Designing an antibody Fv against ribosomal protein bS16

The target is bacterial small ribosomal subunit protein bS16: MLKIRLSRAGKKNMPFFRVVLTEHTAAAKHGYKEVLGFYNPLTKEFKIKDVEKVKEYLSKGVQFSPRVEKLVKINNISL

The starting Fv is: VH: EVQLLESGGGLVQPGGSLRLSCAASGFTLNPHAMNWVRQAPGKGLEWVSSISGSGGSTYYADSVKGRFTISRDNSKNTLYLQMNSLRAEDTAVYYCAGYDSKTQQRVWGQGTTVTVSS VL: DIQMTQSPSSLSASVGDRVTITCRSSQRIDLALNWYQQKPGKAPKLLIFVANTLESGVPSRFRGSGSETDFTLTISGLQPEDSATYYCQQLYNYRYTFGGGTKVEIK

Folding the sequences together gives this model.
Amino acid sequence: MLKIRLSRAGKKNMPFFRVVLTEHTAAAKHGYKEVLGFYNPLTKEFKIKDVEKVKEYLSKGVQFSPRVEKLVKINNISL
Amino acid sequence: EVQLLESGGGLVQPGGSLRLSCAASGFTLNPHAMNWVRQAPGKGLEWVSSISGSGGSTYYADSVKGRFTISRDNSKNTLYLQMNSLRAEDTAVYYCAGYDSKTQQRVWGQGTTVTVSS
Amino acid sequence: DIQMTQSPSSLSASVGDRVTITCRSSQRIDLALNWYQQKPGKAPKLLIFVANTLESGVPSRFRGSGSETDFTLTISGLQPEDSATYYCQQLYNYRYTFGGGTKVEIK
Repeated sequence: MLKIRLSRAGKKNMPFFRVVLTEHTAAAKHGYKEVLGFYNPLTKEFKIKDVEKVKEYLSKGVQFSPRVEKLVKINNISL
Repeated sequence: EVQLLESGGGLVQPGGSLRLSCAASGFTLNPHAMNWVRQAPGKGLEWVSSISGSGGSTYYADSVKGRFTISRDNSKNTLYLQMNSLRAEDTAVYYCAGYDSKTQQRVWGQGTTVTVSS
Repeated sequence: DIQMTQSPSSLSASVGDRVTITCRSSQRIDLALNWYQQKPGKAPKLLIFVANTLESGVPSRFRGSGSETDFTLTISGLQPEDSATYYCQQLYNYRYTFGGGTKVEIK
């Protein structure tokens, strides 16, 4: 089952997350299929690379993690 | 219309002070970070300072640390840069930059010119 | 600070040419890099965000690629209005440093 979640980018001194398409059970930091966007928790910038592609994934039953769902709502992203 | 507008630039002598303002209209600065970027005549872009959405965290380029203070007033939708102990090398156009989450776009002002000359 | 090294510092090319600009970071920055276009007397304009994503309204002849330390902006089919200076900027940390810029001139 595929999910859209946050993945911490890189190692130390890293202020941002990737928004990624991944297997629901994937545990490894690099176990994602596709990068869909970016979130910087310090600046609060949240950007989806291709909103139409994400809409398509959602129509196919892909779900947001709770953290991504909250960011989508807070940033008023139309999906 | 989404806009950032800088003001407060001018001619000042070395050692002097200026305060720059950057007013946002058509979008809300909170909760996003803001930054100042400058460009000396004929030179490239240089990051100057950043501030968190709340104003609780600030960051400065080494060239301005201790002399410049970034601040914001979210109730006035405005960013500030207090510039003290100005030097000739601070002469530049100063841009403010921010982010509009609704359009997912980075927003830049038109710039305000600071000239430090004796 | 993360240093961003751009090359070339300037180039001259003809309309229709393919132009390549590179940016190298002093450390790994994942995809955390933006590309800007700046014309004389104007504020910078965002072209590419997060290494490879075209900003809305930017012509498809612009393409960003790369990750970690090596990044490329490619203009395929150069147009007269592409005469400008181009900058990369890292957004990996809070000290949003820029590359030195690449001035593109039309022959």

The site centres on the target's strand residues K44 to I48, F38 and R18, flanked by loop residues such as M14 to F16 and a patch at N75 to I77. The heavy chain (HC) makes backbone hydrogen bonds between T43 and I48, while the light chain (LC) covers F16 and F38. Numbering is sequential along each chain, and residues without a chain label are the target's. All structures and binding outcomes here are computed, with no experiment behind them. Each candidate is compared with its parent, the best design so far.

The first candidate combines HC Y99K, LC Y94I and LC Y96H, and predicted binding is much weaker. In the parent, HC Y99 lies against E45 and hydrogen-bonds to the F46 backbone, while LC Y94 covers P15 and L42. With three tyrosines gone and no reliable model of the complex, the loss cannot be apportioned.

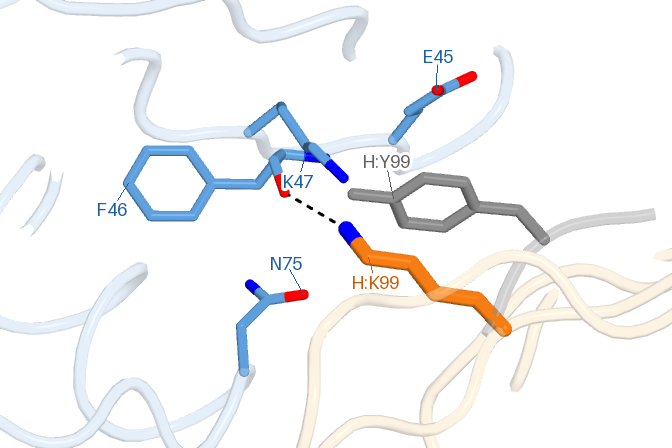
HC Y99K near E45, F46, K47 and N75, with the old side chain gray, the new one orange and target residues blue. Here and below, any dashes link polar atoms that lie close in one sampled model; only those that persist from model to model count as bonds in the text.

HC Q104M with LC F49Y and LC N52G weakens predicted binding. The replacements remove side chains that hydrogen-bond to the I48 backbone (HC Q104) and K49 (LC N52), and add a hydroxyl to a ring beside K47. The new contacts are uncertain.

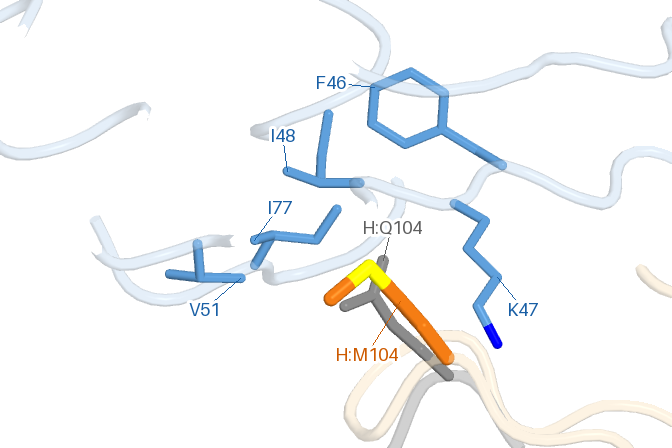
HC Q104M among F46, K47, I48, V51 and I77.

With HC Y99S, LC D30N and LC N52T, predicted binding is far weaker. Serine gives up the ring against E45, and asparagine lacks the charge that pairs LC D30 with R18. Either could matter, but the candidate cannot be placed reliably.

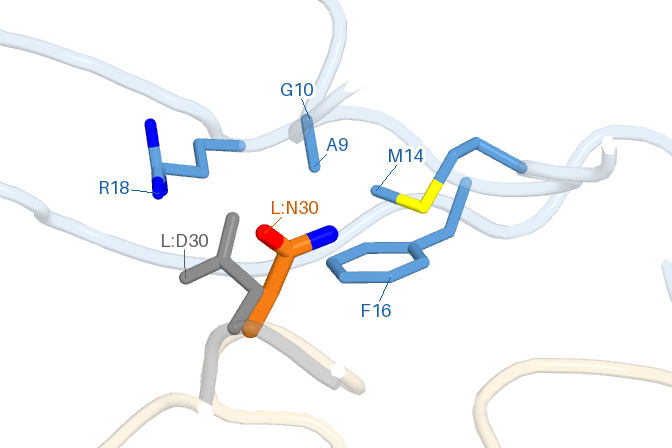
LC D30N near M14, F16 and R18, with the candidate laid onto the parent's pose.

HC S101G, HC R106T and LC D30L together leave predicted binding about the same. The salt bridges from HC R106 to E45 and LC D30 to R18 disappear, but HC H32 and the HC K102 backbone gain hydrogen bonds to N75. These gains may offset the losses, perhaps because glycine lets CDR-H3 settle closer. The parent is kept.

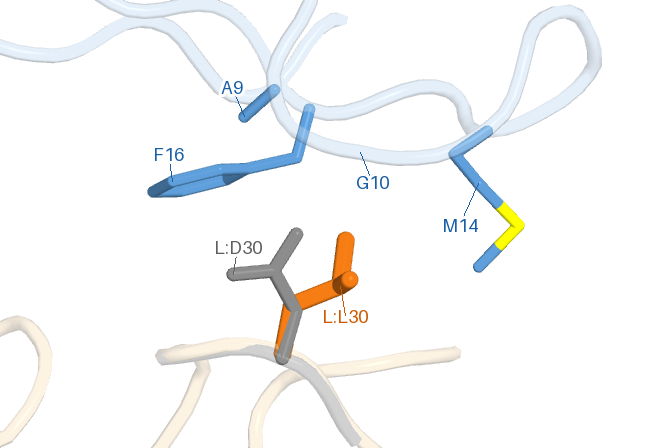
LC D30L near A9, G10, M14 and F16, with the parent laid onto the new pose.

Pairing HC R106E with LC E55Y makes predicted binding much weaker. The first puts an acid where arginine pairs with E45, and the second removes the acid that pairs with K47. Charge mismatch is a plausible cause, though there is no dependable structure to confirm it.

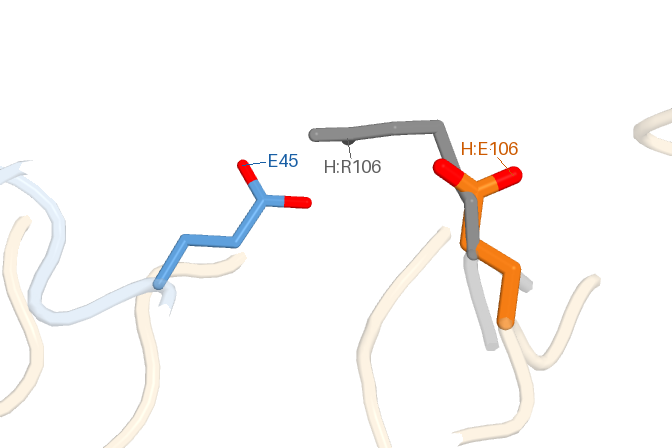
HC R106E beside E45.

HC Q104M, LC L31Q and LC Y94N give stronger predicted binding, and all three are carried forward. The methionine, in CDR-H3, retains the backbone hydrogen bond to K47 and trades a polar contact for nonpolar ones with I48 and I77. LC Q31 gains a hydrogen bond to R18, where leucine only grazed V35, while LC N94 surrenders most of the tyrosine's contact. HC Q104M also appears in an earlier, poorer candidate, so the accompanying replacements matter.

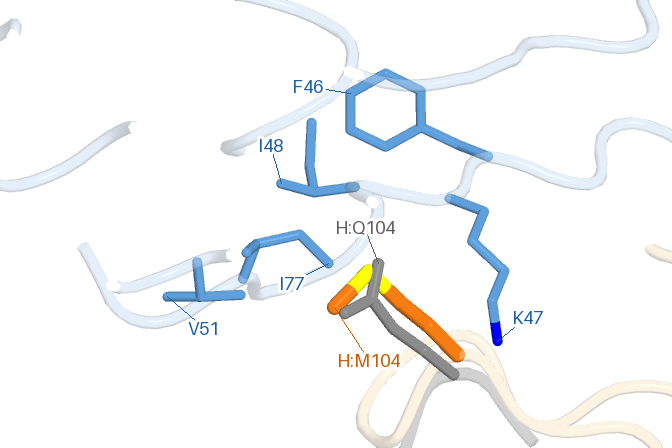
HC Q104M with F46, K47, I48, V51 and I77 around it.

On this new parent, HC R106T plus LC E55S sharply weakens predicted binding. Neither short, neutral side chain can sustain the salt bridges to E45 and K47, and no clear binding mode emerges. HC R106T was tolerated in different company, which casts suspicion on losing LC E55 or both bridges at once.

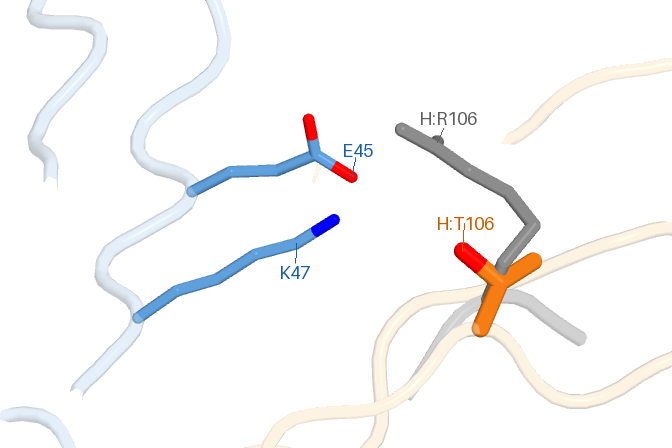
HC R106T near E45 and K47.

The candidate carrying HC H32N, HC S101W and LC Y92F is predicted to bind far more weakly. The parent's residues meet K44, N75 and P15, respectively. Tryptophan may crowd the space beside N75, but the model is too uncertain to separate that from the other changes.

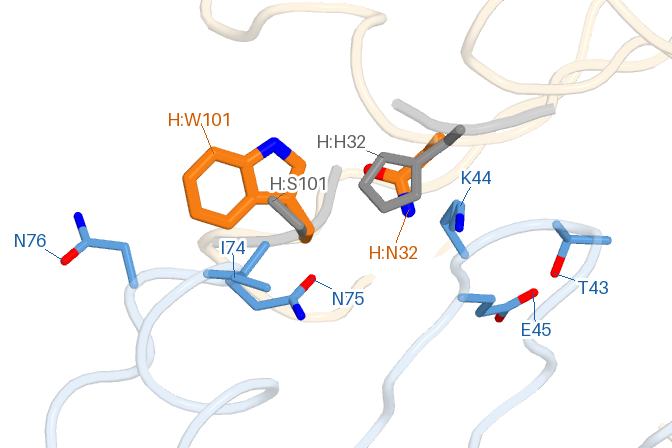
HC H32N and HC S101W near T43 to E45 and I74 to N76.

HC P31V with HC R106V also yields much weaker predicted binding. The CDR-H1 proline rests against K44 and may shape its loop, and valine cannot replace the arginine's charge at E45. Where the valines would sit is unresolved.

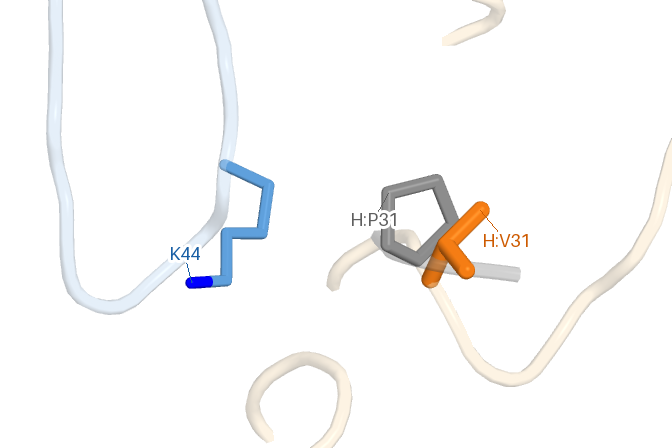
HC P31V beside K44.

HC Y99W alone strengthens predicted binding and joins the parent. The tyrosine's hydrogen bond to the F46 backbone is lost, but tryptophan reaches both E45 and K47. A broad ring over the aliphatic stems of these charged residues seems to be worth more than that bond.

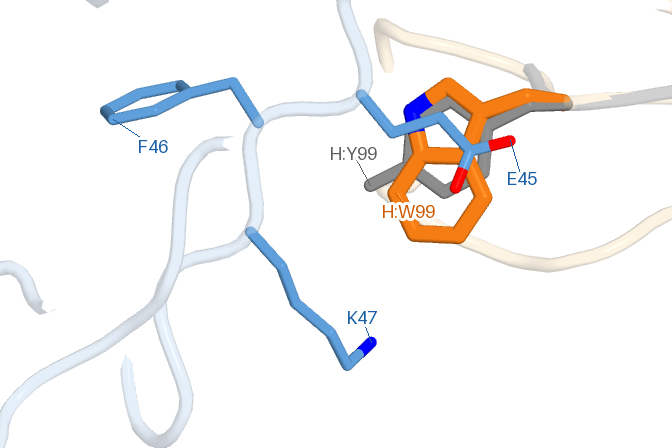
HC Y99W alongside E45, F46 and K47.

LC Y96F leaves predicted binding essentially unchanged and is not adopted. Either ring only brushes T43, so this CDR-L3 hydroxyl appears to contribute little. An added contact between LC Y92 and M14 brings no evident benefit.

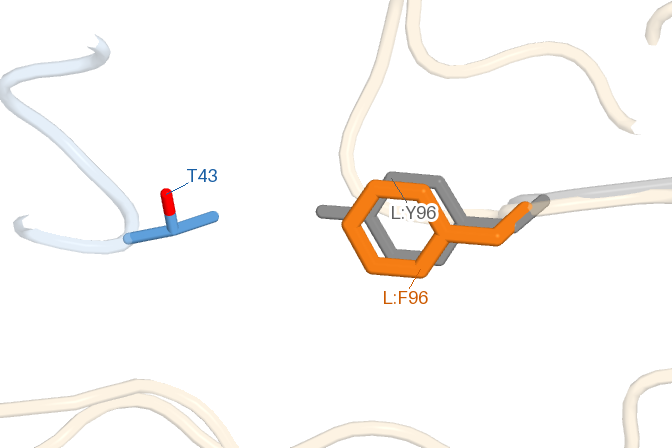
LC Y96F beside T43.

With HC S101G and HC K102R, predicted binding is stronger, and both are kept. Glycine loosens the serine's contact with N75, while arginine settles against N76, which lysine scarcely reached. LC A32 also regains contact with F16. A more flexible CDR-H3 may help the arginine into place, although neither replacement is tested alone.

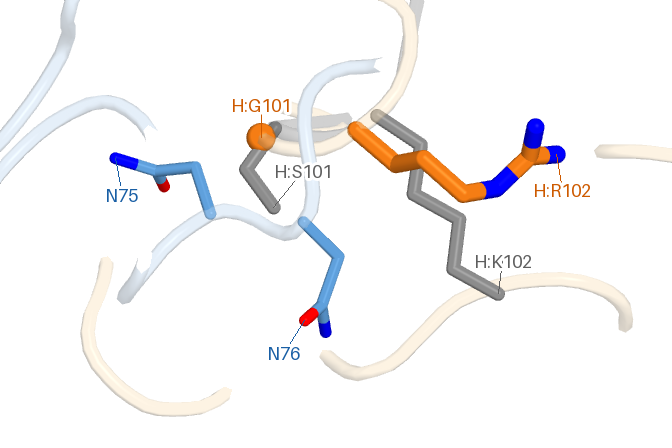
HC K102R and HC S101G near N75 and N76.

Combining HC W99K, HC M104I and LC T53E makes predicted binding far weaker. The ring over E45 and K47 goes, and a shorter, branched residue replaces the methionine that spans F46, K47, I48 and I77. An acid near K49 looks reasonable, but without a trustworthy model its effect is unknown.

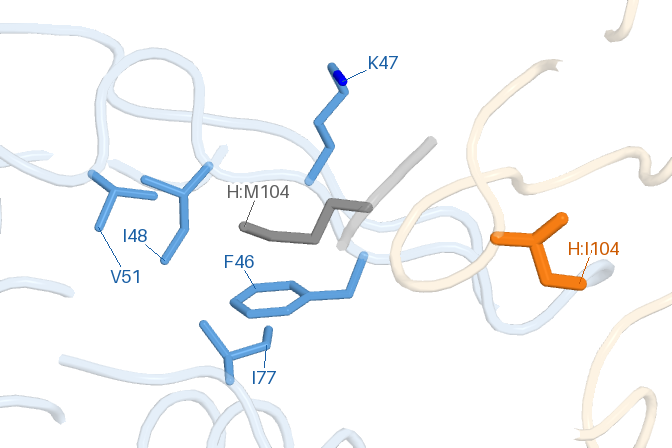
HC M104I near F46, K47, I48, V51 and I77, with the candidate laid onto the parent's pose.

HC G101L, LC F49V and LC Y92W weaken predicted binding greatly. They add bulk beside N75, shrink the framework side chain lying on F38 and K47, and enlarge the ring at P15. Poorer shape fit is a reasonable guess, as the complex is not modelled with confidence.

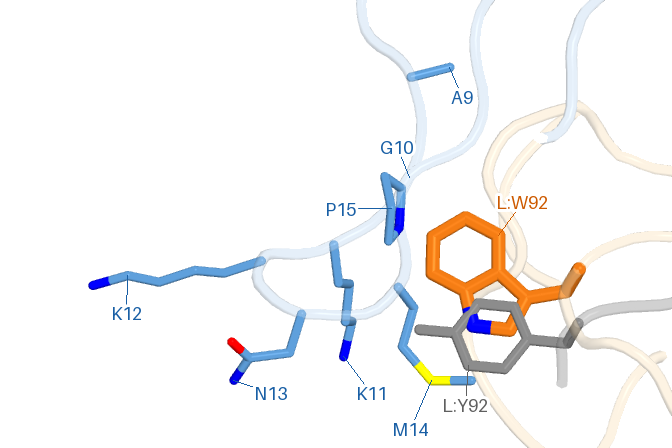
LC Y92W beside the target stretch from A9 to P15.

For HC R102Y with LC D30R, predicted binding is much weaker. The arginine at N76 is lost, and the acid paired with R18 becomes a positive charge. Leucine was tolerated at LC position 30 in another combination, so repulsion may matter more than the missing bridge, though the new geometry is uncertain.

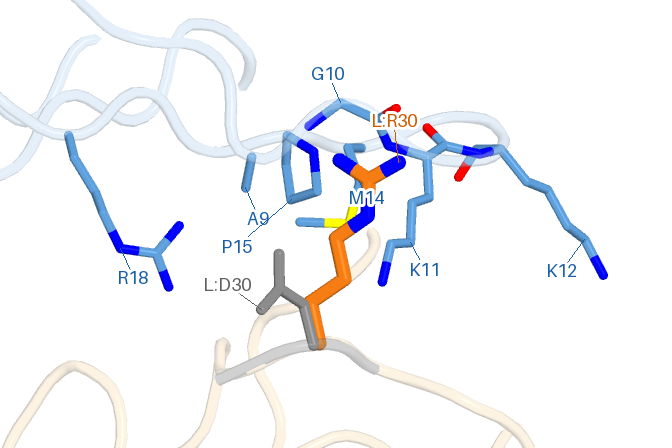
LC D30R near K11, K12, M14 and R18, with the candidate laid onto the parent's pose.

The single replacement HC H32E gives far weaker predicted binding. Glutamate still touches K44 but loses the histidine's hydrogen bond to its backbone, and HC M104 loses contact with F46. An acid beside a lysine sounds attractive, yet this position apparently needs a hydrogen-bond donor, which a carboxylate is not.

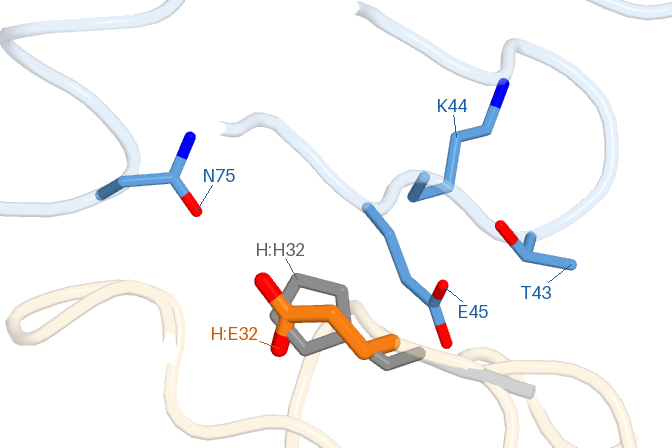
HC H32E near T43, K44, E45 and N75.

HC W99H makes predicted binding much weaker. The smaller ring keeps E45 but no longer reaches K47, and LC Y92 comes away from P15. Histidine seems to offer neither the breadth of tryptophan nor the hydrogen bond of tyrosine.

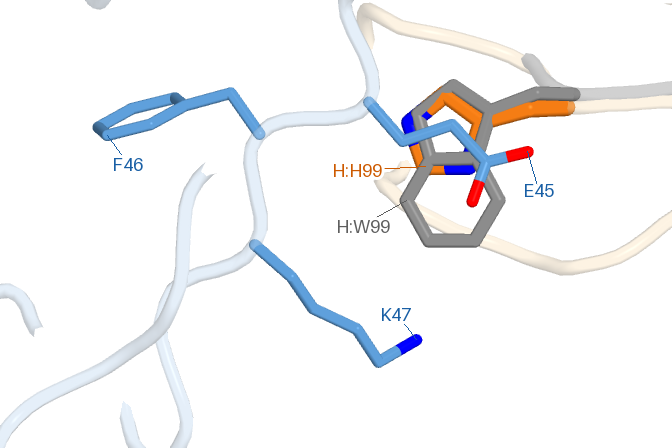
HC W99H alongside E45, F46 and K47.

The best design carries HC Y99W, HC S101G, HC K102R, HC Q104M, LC L31Q and LC Y94N. Its interface is modelled with confidence, and its predicted binding is much stronger than that of the starting Fv.

Its sequence is: VH: EVQLLESGGGLVQPGGSLRLSCAASGFTLNPHAMNWVRQAPGKGLEWVSSISGSGGSTYYADSVKGRFTISRDNSKNTLYLQMNSLRAEDTAVYYCAGWDGRTMQRVWGQGTTVTVSS VL: DIQMTQSPSSLSASVGDRVTITCRSSQRIDQALNWYQQKPGKAPKLLIFVANTLESGVPSRFRGSGSETDFTLTISGLQPEDSATYYCQQLYNNRYTFGGGTKVEIK

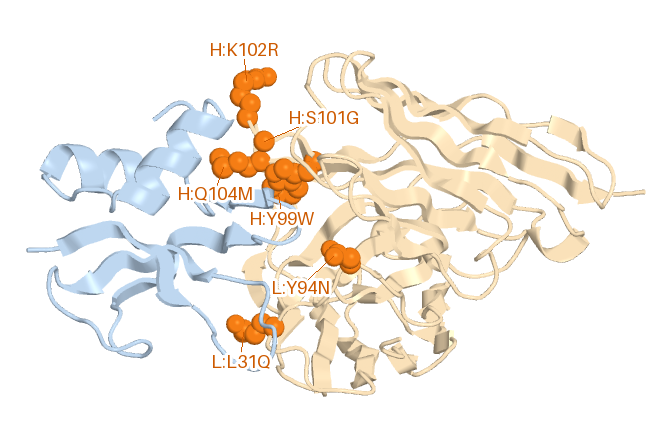
The final complex, with the target pale blue, the binder pale orange and side chains that differ from the start as orange spheres.

The predictions favor a binder that holds T43 to I48 through both backbone and side chains. HC H32 and HC A33 supply hydrogen bonds to the backbone of K44 and T43, and a large aromatic at HC 99 covers E45 and K47. Single replacements make HC 32 and HC 99 the best-supported positions. Combined replacements point to a flexible hydrophobic residue at HC 104 for I48 and I77, with glycine at HC 101 and arginine at HC 102 beside N75 and N76.

Around that core, the models favor complementary charges: HC R106 for E45, LC E55 for K47, LC E68 for K11, and LC D30, assisted by the polar LC Q31, for R18. Nonpolar surfaces from LC A32, F49, V50, L91 and Y92 cover the target's P15, F16 and F38. The clearest things to avoid are an acid at HC 32 and a small ring at HC 99. Less certainly, the predictions also disfavor nonaromatic residues at HC 99, bulk at HC 101, reversed charges at the salt bridges, and losing the bridges to E45 and K47 together.